Researcher: The target is a bacterial glyoxalase domain protein: MDPGGDFWLNVGQQEPMHFVFSAQTCQEVDAFYQAALAAGGKDNGAPSERKNYHVGYYAAFVIDPDGNNIEAVYHKK

The starting nanobody is: QLQLVESGGGLVQAGGSMRLSCAASRNIAFDVMGWHRQAPGKQRELVAKIYFTLTDYADSVKGRFTISRDNTKNTVYLQMNSLKVEDTAVYYCAALVGSTRRTYWGQGTQVTVSS

Backbone model:
């Protein structure tokens, strides 16, 4: 079970405007970001390490057409 | 309104493969798409989900099932390999459109795995 990013299990426990998806590598975070922008999402944070969140927190953010903040995150080991 | 139509189910021998398709009535690029299944006498369970390039699977199908999508055809696929009798179920395509608003379901397609 992926501990950090199950949309189906997070309904009613998190802000509906911020969805988090767990990735298995930094490369998956990068790929998500490029695919979401190519599909018409708006940039809200290019892939990078976010030390102010956690050490090893590698994430990207895109705004979908409905205004939701979509995050992909990989926790570096 | 979003309509989802599953196809590709049927009878298959254990160890075999089958590919399910789910055609959507509109663009699904920003929807979370998934496959669920319900075996006789059991609760419906998530099998696989996909959002852009991000995928996730139930432990019972990891390494055997692959979810994919073709946004130009508004279609999601489930490739099922190394099928087991325990995989016998009705398989439902689902789309989550905004996590708090609506989940849309297809009518389901039967998969029967015989020994």

How does it sit, numbering each chain sequentially rather than by an antibody scheme?

Modeller: All structures and effects on binding here are computed, not measured. In the binder's CDR1, F30 lies against target A39, G40, G41, D64 and P65, and V32 meets target F7, W8 and F21. In CDR2, Y51, F52 and L54 gather around the target's helical F32. Binder L46, K49, A94, L96 and T103 also touch target W8, while binder D56 sits near the like-charged target D2.

Researcher: Is L to V at position 54 predicted to bind more strongly than the start?

Modeller: No, more weakly. Leucine spans target F21, A23 and F32. Valine may be too short to do so, though this candidate has no reliable pose.

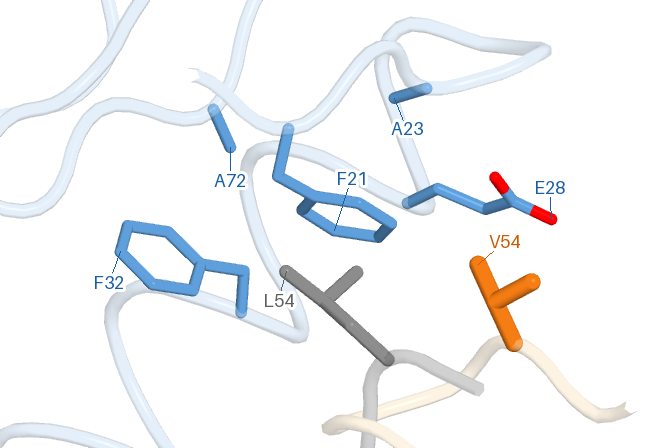
L to V at position 54 near target F21, A23 and F32, with the old side chain gray, the new orange and target residues blue. Dashes in these pictures mark polar contacts in a single prediction; the discussion ignores those that don't recur across predictions.

Researcher: Does L to G at position 54 lose predicted affinity?

Modeller: Yes, a great deal. The pose is uncertain, but glycine leaves no side chain to cover those target rings and may loosen CDR2.

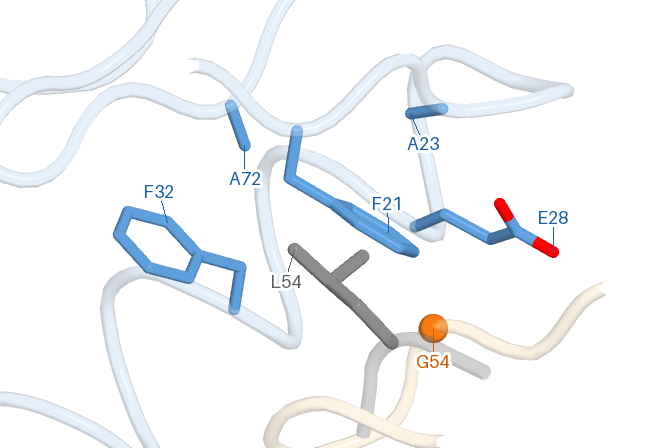
L to G at position 54 near target F21, A23 and F32.

Researcher: What is the predicted effect of Y to L at position 51?

Modeller: Improvement, making this the incumbent. Leucine keeps target F21 and F32 but gives up I70. The pose shifts: binder K49 reaches target F21, binder V32 leaves target W8, and binder D56 moves away from target D2. A better nonpolar fit or reduced repulsion could account for the gain.

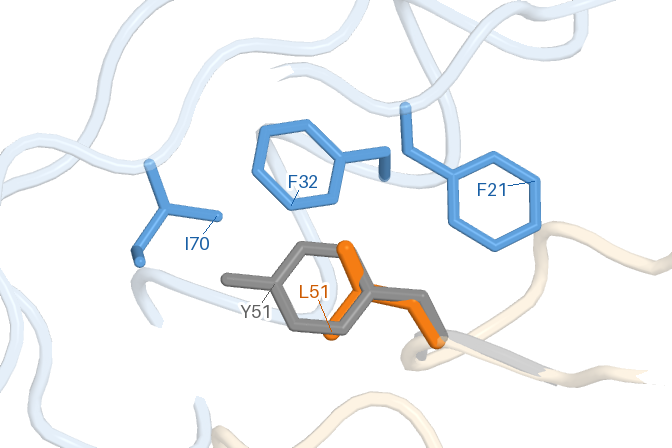
Y to L at position 51 near target F21, F32 and I70, with the old binder laid onto the new pose.

Researcher: Is L to V at position 51 expected to bind better than the incumbent?

Modeller: No, worse, so leucine stays. Valine might bridge target F21 and F32 less well in this setting, but its placement is too uncertain to tell.

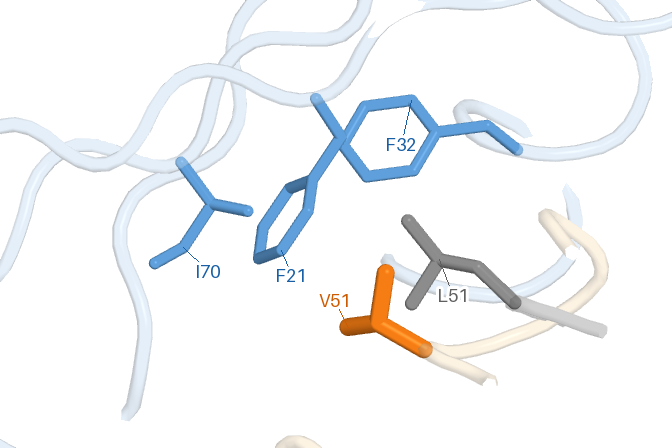
L to V at position 51 near target F21, F32 and I70.

Researcher: Does R to V at position 101, in CDR3, cost affinity?

Modeller: No, predicted affinity is preserved. Both side chains rest against target M17, so that contact appears not to need a charge. The incumbent keeps arginine.

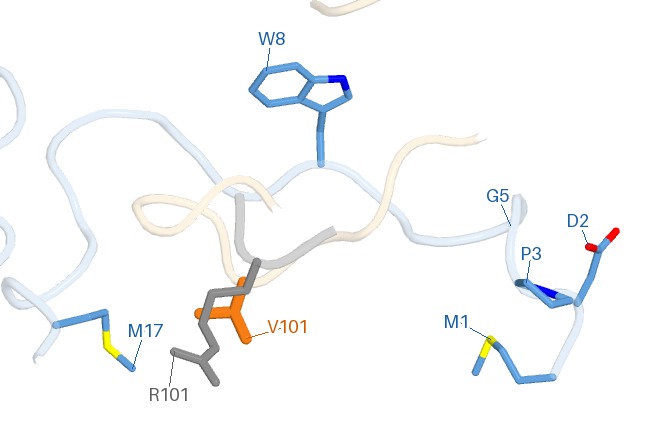
R to V at position 101 near target W8 and M17.

Researcher: What binding consequence is computed for T to V at position 55?

Modeller: Essentially none, and threonine stays. It grazes target Q24, whereas valine grazes target F21, suggesting a peripheral CDR2 position.

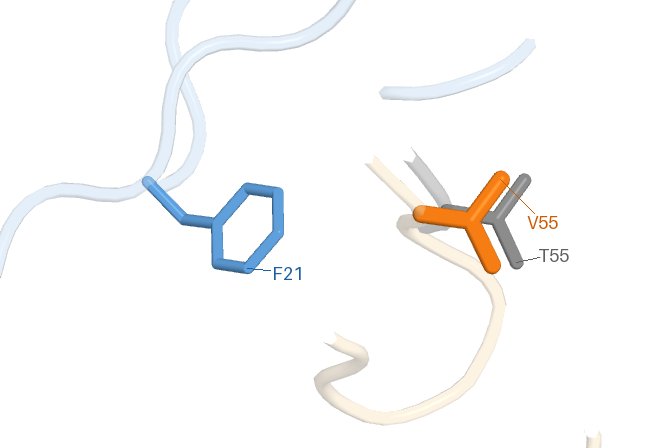
T to V at position 55 near target F21.

Researcher: Does V to W at position 32 strengthen modelled binding?

Modeller: No, it weakens it greatly. Valine only brushes target F21 in the incumbent, but light contact need not mean spare room. Tryptophan may crowd the interface or its own loop; there is no dependable pose to check.

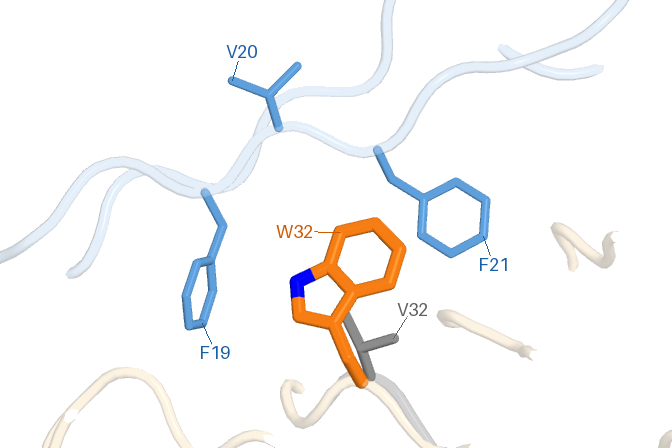
V to W at position 32 near target F19, V20 and F21, with the variant laid onto the earlier design's pose.

Researcher: Is affinity lost with F to I at position 52?

Modeller: No, predicted affinity rises, and the mutation is carried forward. Isoleucine retains F32, A35 and A36 on the target helix and releases A39, while binder F30 picks up target G40. A smaller, branched hydrophobe may sit more snugly on this alanine-rich surface.

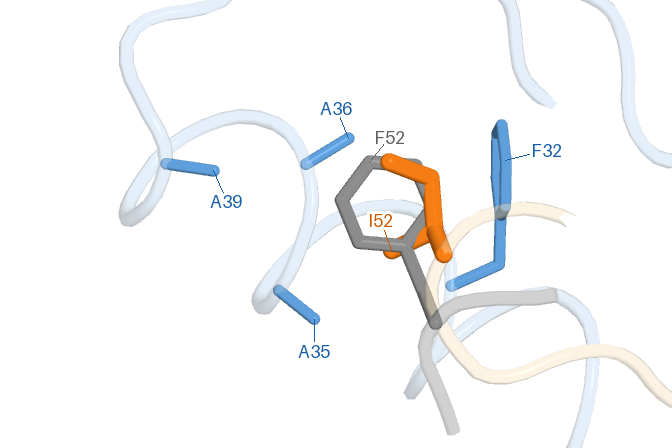
F to I at position 52 near target F32, A35, A36 and A39.

Researcher: How would you sum up the prediction for F to V at position 30?

Modeller: A steep decline. The ring covers target A36, A39, G40, G41, D64 and P65, where the helix end meets loops. Small residues there leave backbone accessible to a flat ring. Valine, which cannot be placed reliably, probably covers much less.

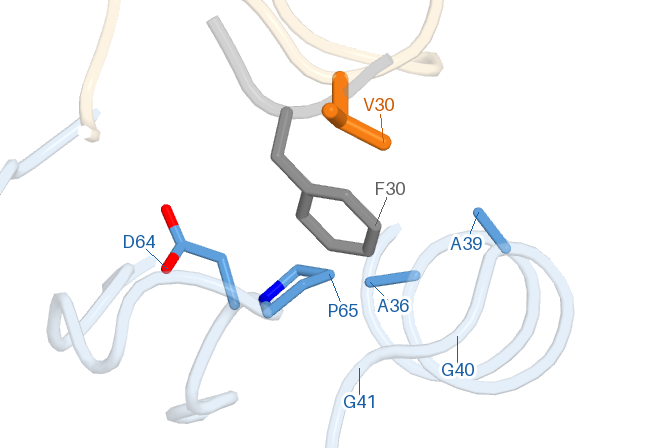
F to V at position 30 near target A39, G40, G41 and P65.

Researcher: Is S to G at position 99, in CDR3, a stronger binder?

Modeller: No, it is predicted to be about equivalent, so serine stays. Packing against target D66 gives way to faint contacts with target E15, M17, F19 and N68, perhaps an even trade.

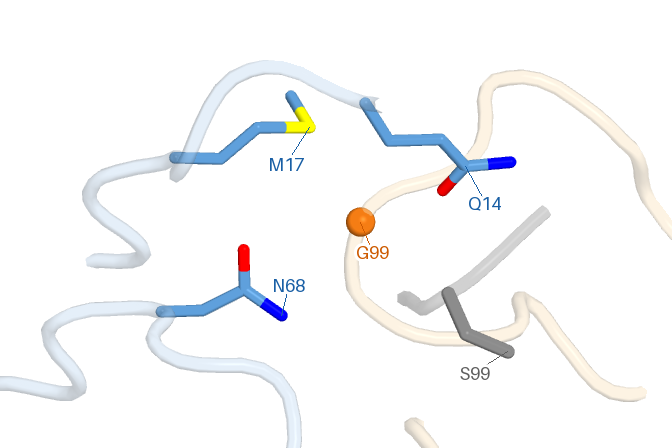
S to G at position 99 near target Q14, M17 and N68, with the old binder laid onto the new pose.

Researcher: Does L to I at position 96 reduce computed affinity?

Modeller: No, it holds, although the pose shifts. This CDR3 leucine touches target F7 and W8, while isoleucine makes no consistent contact. That packing may be dispensable, but the incumbent is unchanged.

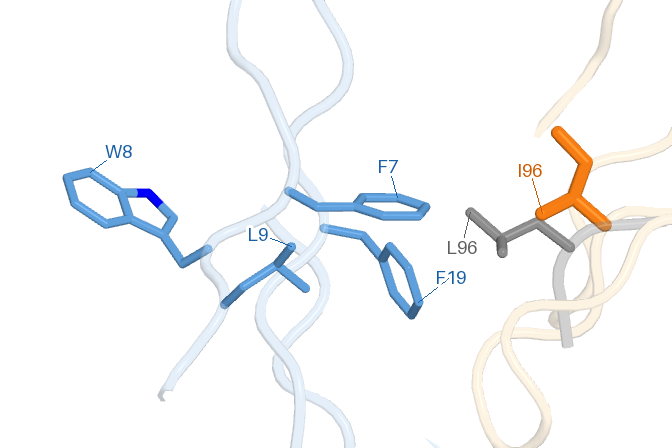
L to I at position 96 near target F7 and W8.

Researcher: Briefly, what is expected of F to Q at position 30?

Modeller: A large decline. No trustworthy pose emerges, but a flexible, polar amide is probably a poor substitute for a ring against the target's alanines, glycines and P65.

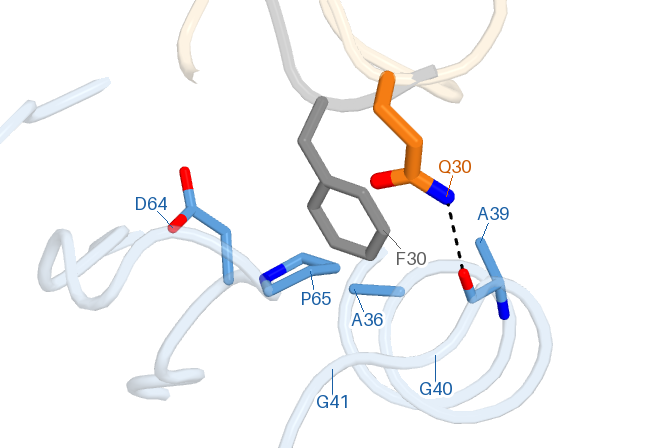
F to Q at position 30 near target A39, G40, G41 and P65.

Researcher: Does L to N at position 54 tighten predicted binding?

Modeller: No, it is far weaker. In the incumbent, leucine reaches target F21, A23, E28, F32 and A72. Asparagine keeps only the phenylalanines, and burying its amide against them is probably costly. A new contact between binder I52 and target I70 does not compensate.

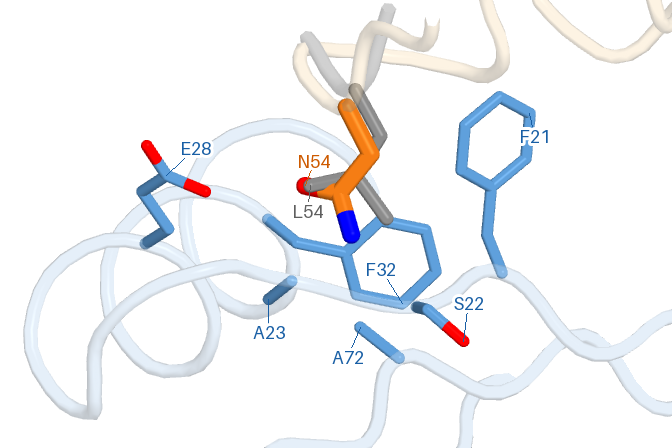
L to N at position 54 near target F21, A23, F32 and A72.

Researcher: Does F to I at position 30 give up modelled affinity?

Modeller: Yes, heavily. The geometry is unresolved, but hydrophobicity alone seems insufficient around target G41 and P65, pointing to the ring's size and shape.

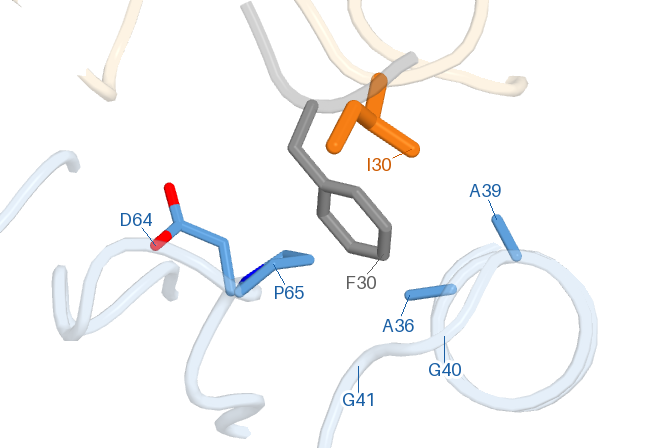
F to I at position 30 near target A39, G40, G41 and P65.

Researcher: A verdict on the predicted effect of F to Y at position 30?

Modeller: Decline, though milder than with the other replacements here. Tyrosine keeps most of the packing, trades target G40 for I70, and hydrogen bonds to the backbone of target A36 and G41. Those bonds may not repay the cost of stripping water from its hydroxyl. Phenylalanine stays.

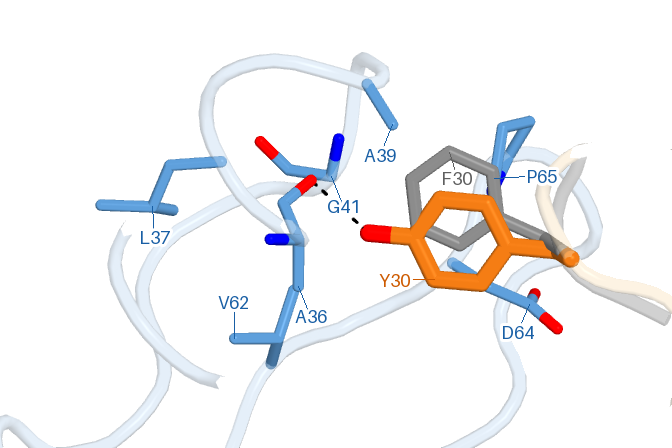
F to Y at position 30 near target A36, G41 and P65.

Researcher: With binder I52 now present, does L to V at position 51 bind more strongly?

Modeller: No, the prediction is about level, and leucine is kept. Valine holds target F21 but loses F32. Binder K49 and D56 leave target F21, and binder L54 leaves target A72. In return, binder V32 meets target F21 and binder S99 hydrogen bonds to target D66. Since this mutation was harmful earlier, its cost seems to depend on its neighbours.

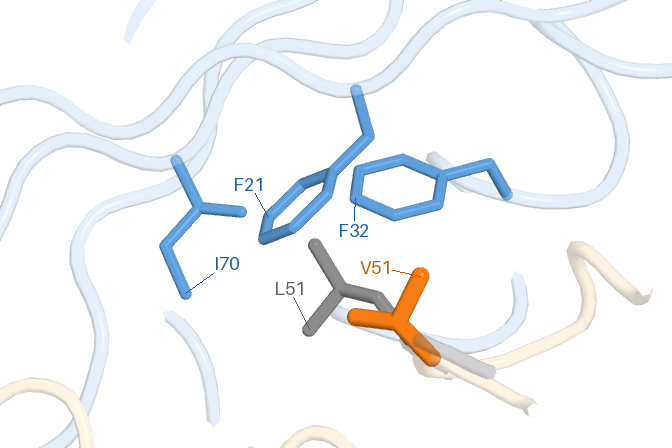
L to V at position 51 near target F21, F32 and I70.

Researcher: Is L to R at position 54 expected to lose affinity?

Modeller: Yes, by a wide margin. Arginine retains only target F21, with no salt bridge to target E28. Binder K49 also loses target F21, and binder L51 loses target F21 and F32. A long, charged side chain appears to disrupt the whole nonpolar cluster.

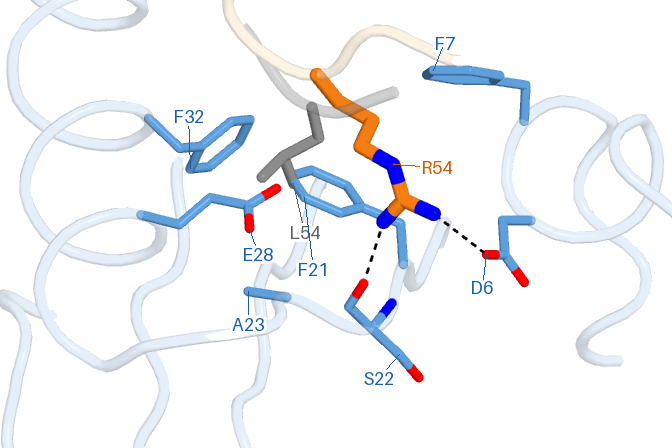
L to R at position 54 near target F21, E28 and F32.

Researcher: What is the computed consequence of G to L at position 98?

Modeller: Improvement, and it becomes the incumbent. This CDR3 glycine only skims target F19 and N68, whereas leucine packs against F19 and F21 on the target strand, plausibly burying more aromatic surface. The pose shifts too: binder V32 gains target F21 as binder K49 and D56 leave it, and binder S99 hydrogen bonds to target D66.

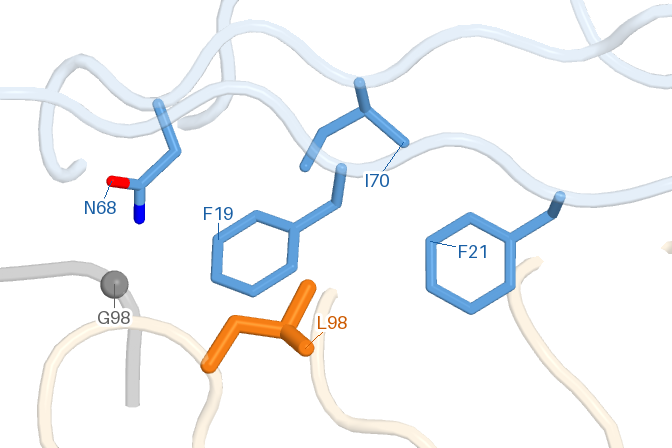
G to L at position 98 near target F19, F21 and N68.

Researcher: Which candidate ranks best overall?

Modeller: The one carrying Y to L at position 51, F to I at position 52 and G to L at position 98: QLQLVESGGGLVQAGGSMRLSCAASRNIAFDVMGWHRQAPGKQRELVAKILITLTDYADSVKGRFTISRDNTKNTVYLQMNSLKVEDTAVYYCAALVLSTRRTYWGQGTQVTVSS

It is predicted to bind far better than the start. Its confidently modelled interface also includes a hydrogen bond from binder T53 to the backbone of target F32.

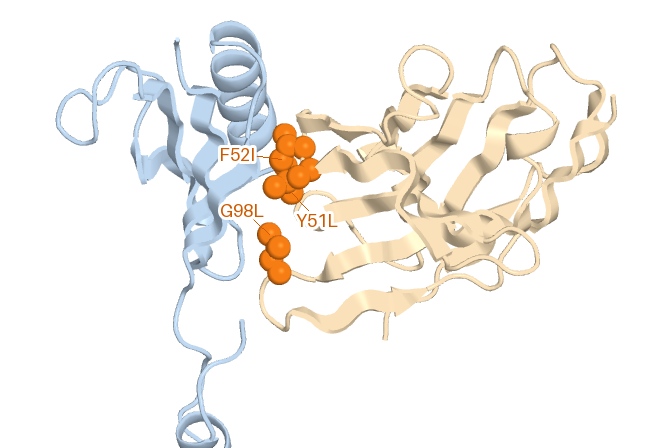
The final complex, with the target pale blue, the binder pale orange and side chains differing from the start as orange spheres.

Researcher: What does this target want from a binder?

Modeller: The predictions favor well-fitted nonpolar side chains. On the binder, that means phenylalanine at 30 against the target's helix end and loops, and leucine at 54 beside target A23 and F32. Aliphatic residues do better than the starting aromatics at binder positions 51 and 52, and leucine at 98 covers target F19 and F21. Binder positions 55, 96, 99 and 101 tolerate the mutations tried, without benefit. The predictions argue against removing the ring or adding a hydroxyl at 30, against shorter, polar or charged residues at 54, and against tryptophan's bulk at 32.